# A Minibinder Against a Putative Molybdenum Carrier Protein

A valine on a helix, with small branched carbons offering a greasy foothold between charged and polar neighbours, marked the site studied here. The target was a putative molybdenum carrier protein from Spirosoma, possibly a single domain of it, and the binder had 68 residues. Nothing was measured: all structures and outcomes came from computational prediction.

Target sequence: MSFYPLERVISGGQTGIDQLGLEVARSLGIPTGGTAPKGYMTEDGPNQQLCDYGLIEHSSAKYPPRTRANVQQSDGTVLFGNLIGGTRQTLDFCVQERKPCCVNPNADQLRDWLVEYKIRTLNVAGNRMSGLSGEQLQQYRHVLTNALQQYAGSGR

Starting binder sequence: MKIKMDAKEVIESAENPSLNYITDITYEGEKYTAMFLMNDGSLYLLAKDEDGKFSLMKLNKDGIFVEV

The predicted pose of the binder on its target:
């Protein structure tokens, strides 16, 4: 069994996939963190609950600076959704920073990728809630939960 | 207008043409940092040129990556 050293899930705190990643990690007892825009800004306005997930504020209130910071501070990024807008920008940052990126995986693919790239800090990114159906969100929740459940209770 | 790259040539130049893997490629004498990825059942190539400009291309039925 591949108990590889995933220690933390981070995100930018945006609605949709960013928050899904934090929610799944917490439900599994995996530490969370990341960098949010100044003011903990999201598509739905400020979200102070992100502080409870361990996110810190970037000095900029704009999204791209903290997106780059999360890519840089991770060992790799898993990306869910259509490759447009901020999701495409995250993908571009991964290539620019030469950080591993796993795009729209199923659970087995994500699990194998985590081991192969020795991911300790995983950045989770993707579409905002406004770009997702409830069915897509549930599908991505299943993928994340199944891939990460072997790390359940690995909190630091 | 839109960027086009012959897929066979791009794949042959890649250090590692595996999906979700960042690699260097050469096409028509220009160098790129790139990644091959699957999206919606189609193969895509994301490439960054030496000026830092990104192009996302989709493989068409003729074996050509065409900018989307």

That valine, the target's Val95, belonged to a helical face with Arg88, Leu91, Asp92 and Gln96. The site continued through a loop (Arg98 to Pro100) and a strand (Cys101 to Val103), and included Leu83, Asn104, Trp113 and Tyr117. The binder met it with several strands and a loop. Each step introduced substitutions into the current lead, initially the starting design, and was judged against it.

## 1. Ile22→Leu

The binder's loop residue Ile22 rested against the target's Val95 and Arg98. With Ile22→Leu, the binder was predicted to grip the target less well, and the substitution was dropped. Leucine kept these partners and reached Lys99, while the target's Leu91 exchanged the binder's Met35 for Leu37. Moving the branch away from the backbone may have loosened the loop.

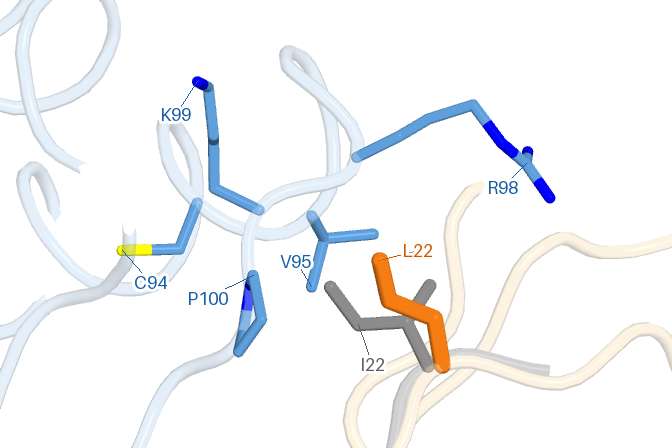
Ile22→Leu near the target's Val95, Arg98 and Lys99, with the old side chain gray, the new one orange and target residues blue. The close-ups each come from a single predicted structure, whose polar contacts are dashed; the discussion ignores those that don't recur across predictions.

## 2. Leu46→Glu

Leu46, on the binder's fourth strand, lay against the target's Leu91 and Val95. Predicted binding deteriorated sharply with glutamate there, and the current lead stood. No reliable docking emerged. A carboxylate facing hydrocarbon would give up its water without gaining a polar partner, a likely cause.

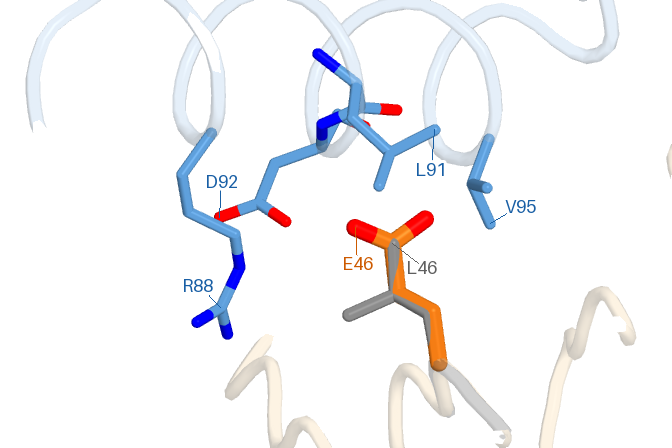
Leu46→Glu, laid onto the earlier design's pose, beside the target's Leu91 and Val95.

## 3. Phe54→Glu

Phe54, on the binder's fifth strand, covered the target's Asp92, Val95 and Gln96. Once Phe54→Glu was engineered in, the target was expected to find the binder a far looser partner, so phenylalanine stayed. The variant could not be placed with confidence. It had probably suffered both from losing a broad nonpolar surface and from bringing negative charge near Asp92.

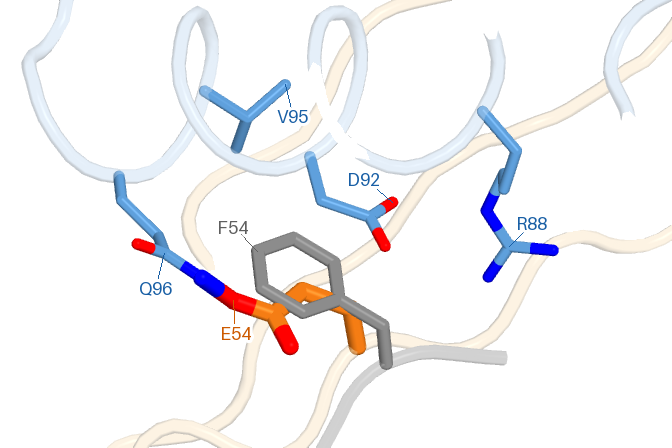
Phe54→Glu with the target's Asp92, Val95 and Gln96.

## 4. Tyr21→Leu + Leu56→Asp

The binder's Tyr21, in the loop, touched the target's Tyr117, and its Leu56, on the fifth strand, touched Arg88. The binder carrying both substitutions badly underperformed the current lead in predicted binding and was discarded. Leu21 still met Tyr117, and Asp56 formed a salt bridge with Arg88. However, the binder's Asn20 left Cys102, and its Asn39 left Leu83 and Asn104. The new ion pair apparently could not offset these losses, which could have come from either substitution.

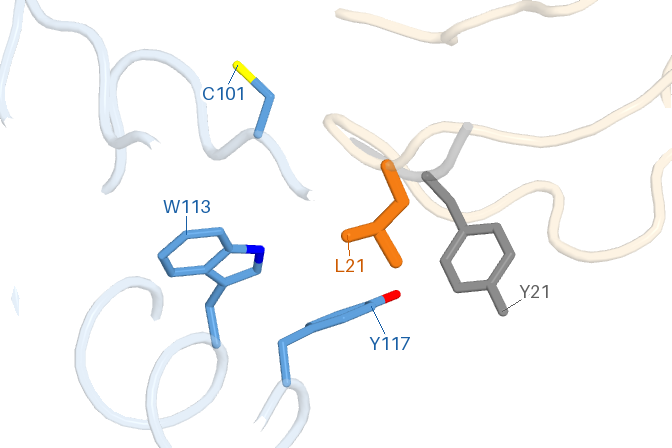
Tyr21→Leu near the target's Cys101, Trp113 and Tyr117.

## 5. Tyr21→Ile + Phe54→Tyr

This step altered the binder's rings facing the target's Tyr117 and the helix around Val95. With the pair, the modelled grip was much worse, and neither was kept. The binding geometry became uncertain. An added hydroxyl might have fitted poorly against the helix, or isoleucine might have strained the loop; the effects were inseparable.

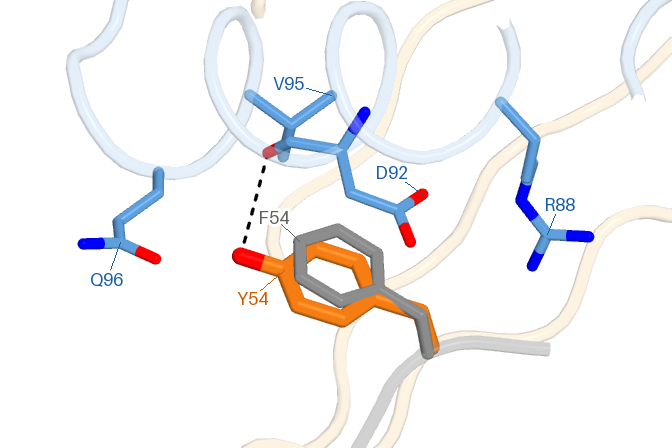
Phe54→Tyr with the target's Asp92, Val95 and Gln96.

## 6. Ile22→Met

The binder's Ile22, against the target's Val95 and Arg98, was replaced by an unbranched chain. Computed binding declined, leaving the current lead in place. Met22 retained only Arg98, and the binder's Met35 slipped off Leu91. As with leucine, greater flexibility may have been a liability here.

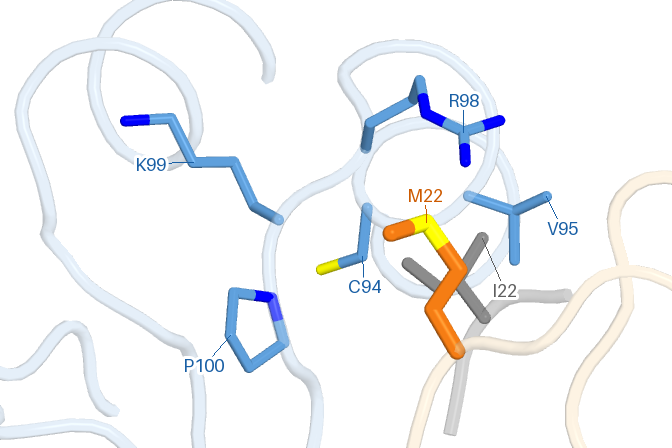
Ile22→Met near the target's Val95 and Arg98.

## 7. Phe54→His + Leu56→Met

These fifth-strand binder residues spanned the target's helix, Phe54 over Asp92, Val95 and Gln96, and Leu56 at Arg88. With both replaced, the target was predicted to have a looser partner, and the pair was rejected. His54 touched Asp92 and hydrogen-bonded to its backbone but abandoned Val95 and Gln96, while Met56 stayed on Arg88. The binder's Lys48 reached Gln96, and its Asn39 lost Leu83. Reduced coverage of Val95 was a plausible cost, though methionine may have contributed.

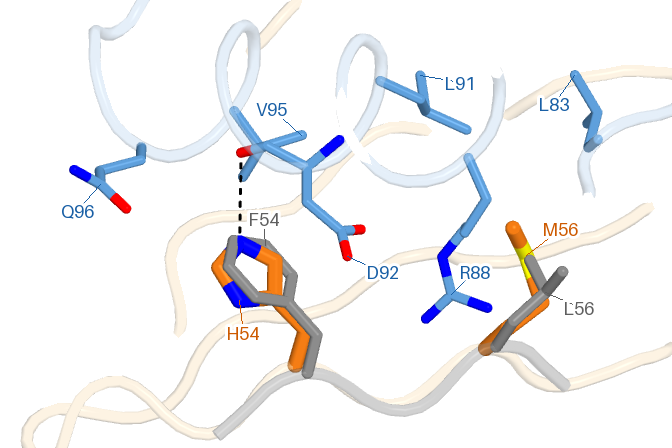
Phe54→His + Leu56→Met along the target's Arg88, Asp92, Val95 and Gln96.

## 8. Ser55→Asp + Leu56→Tyr

The binder's Ser55 only grazed the target's Arg88, against which Leu56 leaned. The doubly substituted binder fell short of the current lead in modelled binding and was set aside. Asp55 found no lasting partner, and Tyr56 lay against Arg88. The binder's Thr33 gained a hydrogen bond to Arg98, and its Lys48 met Gln96. These contacts did not explain the decline.

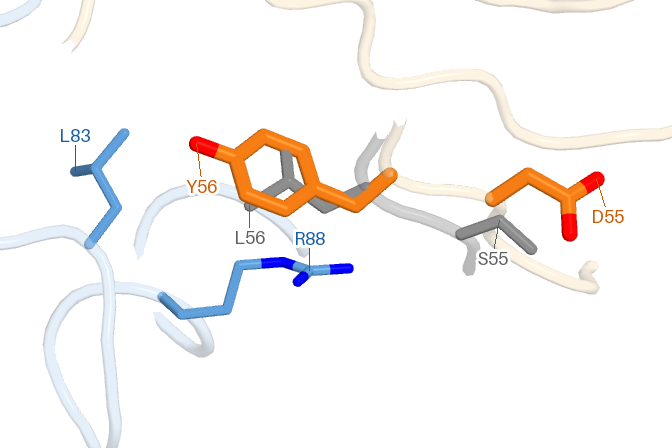
Ser55→Asp + Leu56→Tyr near the target's Leu83 and Arg88.

## 9. Lys48→Glu

Lys48, on the binder's fourth strand, brushed the target's Gln96. With its charge reversed, the binder was expected to hold the target less firmly, so lysine remained. Glu48 skimmed Val95 and Gln96, and the binder's Leu37 gained Leu91. Lost positive charge in the neighbourhood of the target's Asp92 was a possible cause.

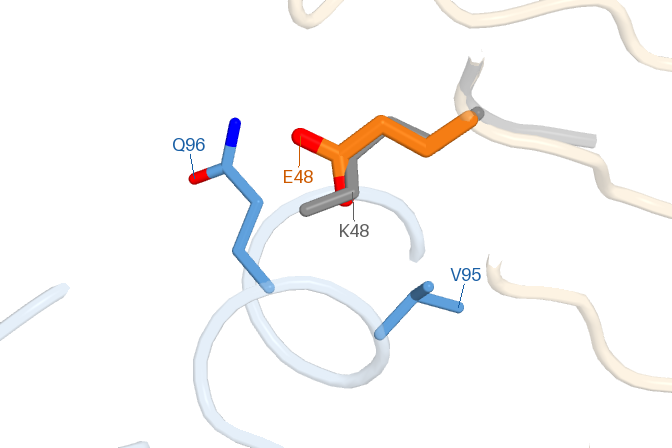
Lys48→Glu beside the target's Val95 and Gln96.

## 10. Ser55→Ala + Leu56→His

The binder's Ser55 and Leu56 again faced the target's Arg88, the serine only marginally. Predicted binding worsened with alanine and histidine, and the current lead was retained. Ala55 made no persistent contact, but His56 lay against Arg88 and hydrogen-bonded to it and Asp92. The binder's Thr33 also engaged Arg98, and its Leu37 reached Leu83. The extra contacts left the result unexplained, although exposed hydrogen bonds often do little more than replace bonds to water.

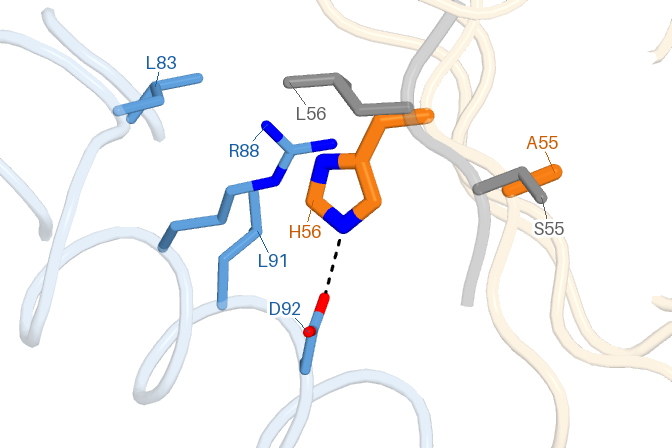
Ser55→Ala + Leu56→His near the target's Arg88 and Asp92.

## 11. Thr33→Pro + Asn39→Gln

On the binder's third strand, Thr33 touched the target's Val95, while Asn39 touched Leu83 and hydrogen-bonded to Asn104. Substituting both offered the target a much looser partner by prediction, and neither change survived. No dependable arrangement was found. Proline lacks the backbone NH used in strand pairing and may have distorted the sheet, while the longer glutamine may have overshot Asn104.

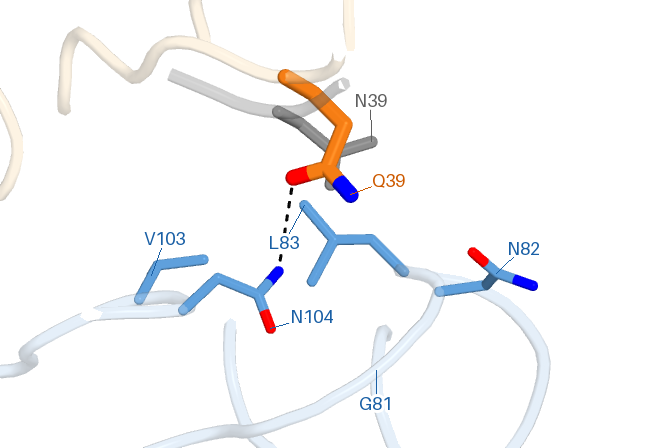
Asn39→Gln near the target's Leu83, Val103 and Asn104.

## 12. Lys48→Ser

The binder's Lys48, in slight contact with the target's Gln96, was shortened and made neutral. This variant trailed the current lead in computed binding and was not pursued. Ser48 scarcely reached Val95. Since glutamate had also fared worse, lysine's charge or long chain seemed to matter more than its contacts suggested.

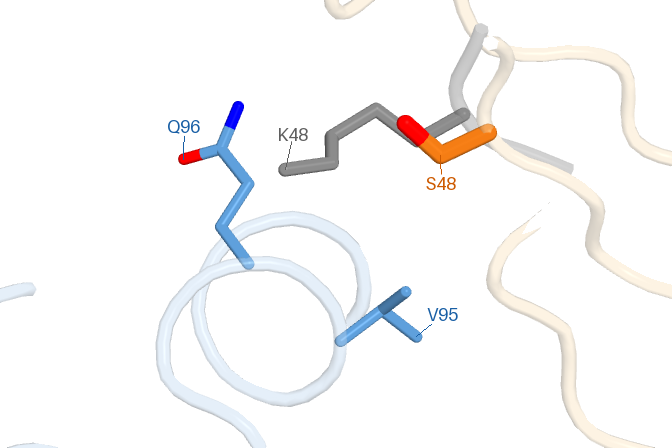
Lys48→Ser beside the target's Val95 and Gln96.

## 13. Leu37→Ile

Leu37, on the binder's third strand, sat against the target's Val103. With Leu37→Ile, the binder was predicted to grip better and became the current lead. Ile37 bridged Val103 and Leu91, the latter relinquished by the binder's Met35. The binder's Tyr21 and Met35 reached Pro100, and its Asn20 formed a backbone-to-backbone hydrogen bond with Cys101. Isoleucine's β-branched shape suits strands and may have seated the whole face more favourably.

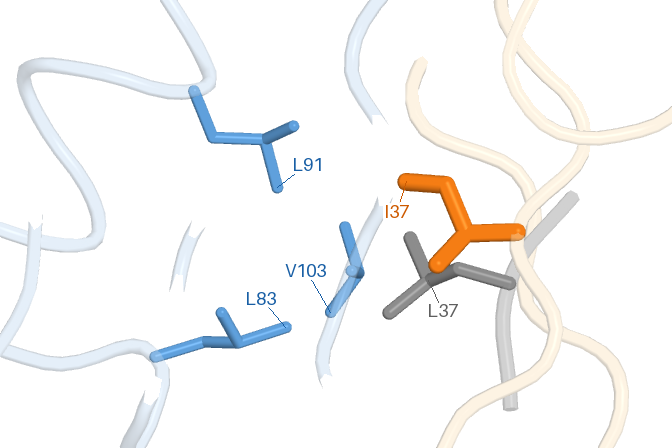
Leu37→Ile with the target's Leu83, Leu91 and Val103.

## 14. Ile22→Pro

In the Ile37 binder, Ile22 still touched the target's Val95 and Arg98. Modelled binding improved with proline, which was carried forward. Pro22 met Arg98 and Lys99 but not Val95, and the binder's Met35 left Pro100. The benefit probably came from proline's ring holding the loop in a useful shape, consistent with the poorer results for flexible leucine and methionine.

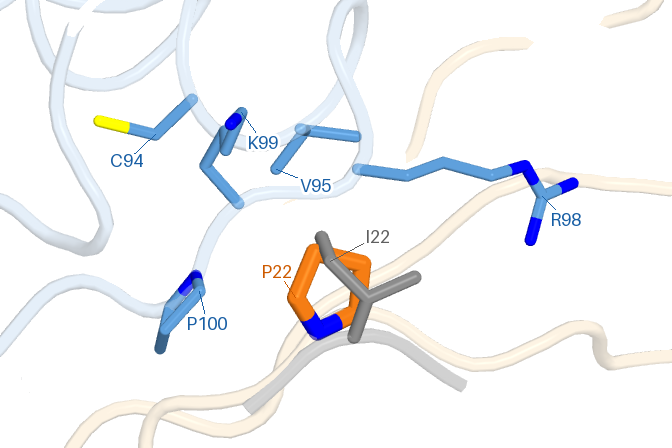
Ile22→Pro near the target's Val95, Arg98 and Lys99.

## 15. Tyr21→Gly + Met35→Ala

The binder's Tyr21 now lay against the target's Pro100 and Tyr117, and its third-strand Met35 against Val95 and Cys101. With both trimmed, the target was expected to find the binder a tighter partner, and the variant became the current lead. Ala35 made only glancing contact with Val95, but the backbones of Gly21 and Asn20 hydrogen-bonded to Tyr117 and Trp113, respectively. Pro22 shifted from Lys99 to Pro100, Asn20 lost its packing against Cys101, and Thr33 lost a hydrogen bond to Arg98. Removing bulk may have let the loop settle closer, though neither substitution could be credited alone.

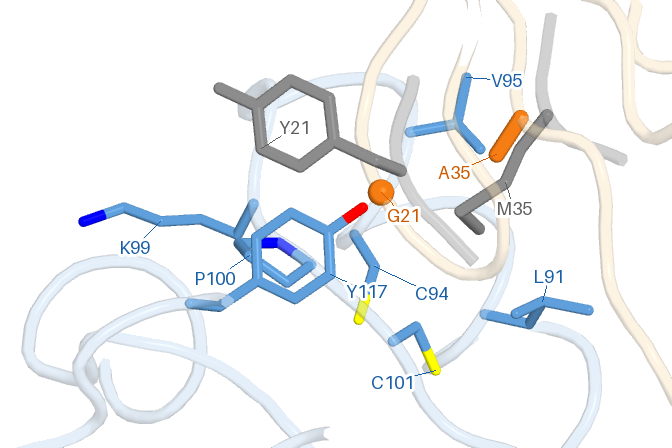
Tyr21→Gly + Met35→Ala near the target's Val95, Pro100, Cys101 and Tyr117.

## 16. Asn20→Leu + Phe54→Val

The binder's Asn20 touched the target's Cys102 and made backbone hydrogen bonds to Cys101 and Trp113, while Phe54 covered Asp92, Val95 and Gln96. The binder bearing both substitutions fell far below the current lead in predicted binding and was discarded. Its placement was unresolved. Leucine may have disturbed the loop's conformation, valine may have been too small to cover the helix, or both.

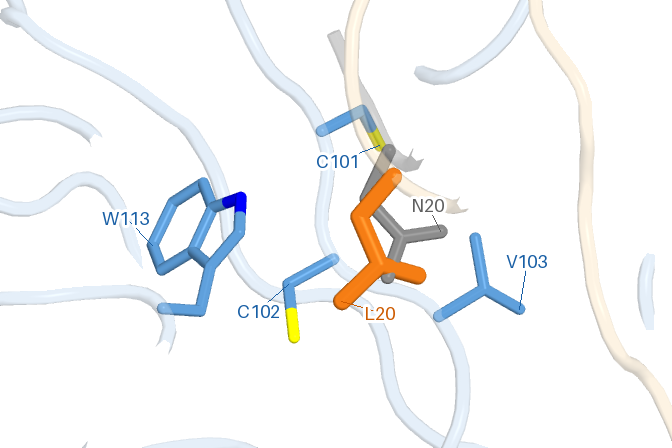
Asn20→Leu near the target's Cys101, Cys102 and Trp113.

## The best design and the target's preferences

The best design came from step 15 and carried Tyr21→Gly + Ile22→Pro + Met35→Ala + Leu37→Ile. Its interface was modelled with confidence, and its predicted binding far exceeded that of the starting design.

Final binder sequence: MKIKMDAKEVIESAENPSLNGPTDITYEGEKYTAAFIMNDGSLYLLAKDEDGKFSLMKLNKDGIFVEV

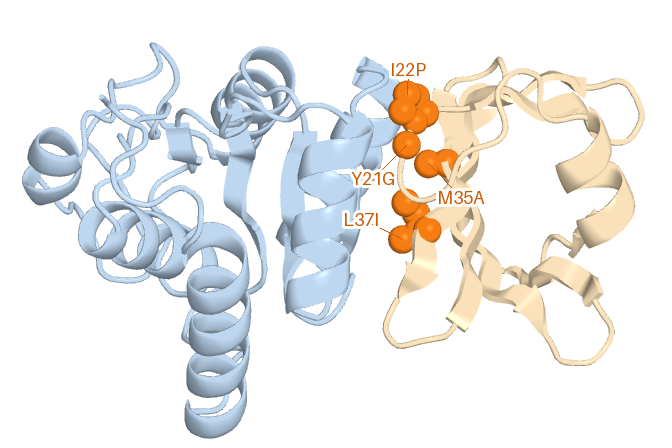
The final complex, with the target pale blue, the binder pale orange and side chains differing from the start as orange spheres.

The predictions favoured a nonpolar core, with the binder's Leu46 over the target's Leu91 and Val95, Phe54 across Asp92, Val95 and Gln96, and β-branched Ile37 against Val103. They also favoured a compact loop: Pro22 against Arg98 and Pro100, and Gly21, tested only together with Ala35, in a stretch whose backbone bonded to Cys101, Trp113 and Tyr117.

Around this core, the favoured binder kept Asp24 paired with the target's Arg98, Thr33 on Val95, Asn39 bonded to Asn104 and Leu56 against Leu83 and Arg88, although none was tested alone. Lysine was preferred at binder position 48.

The predictions argued most clearly against acidic side chains at binder positions 46 and 54, and also against flexible ones at 22 and loss of Lys48. Every variant lacking Phe54 or Leu56 fared worse, even those that gained a salt bridge or hydrogen bonds, so nonpolar coverage of the helix appeared more valuable than added polar contacts.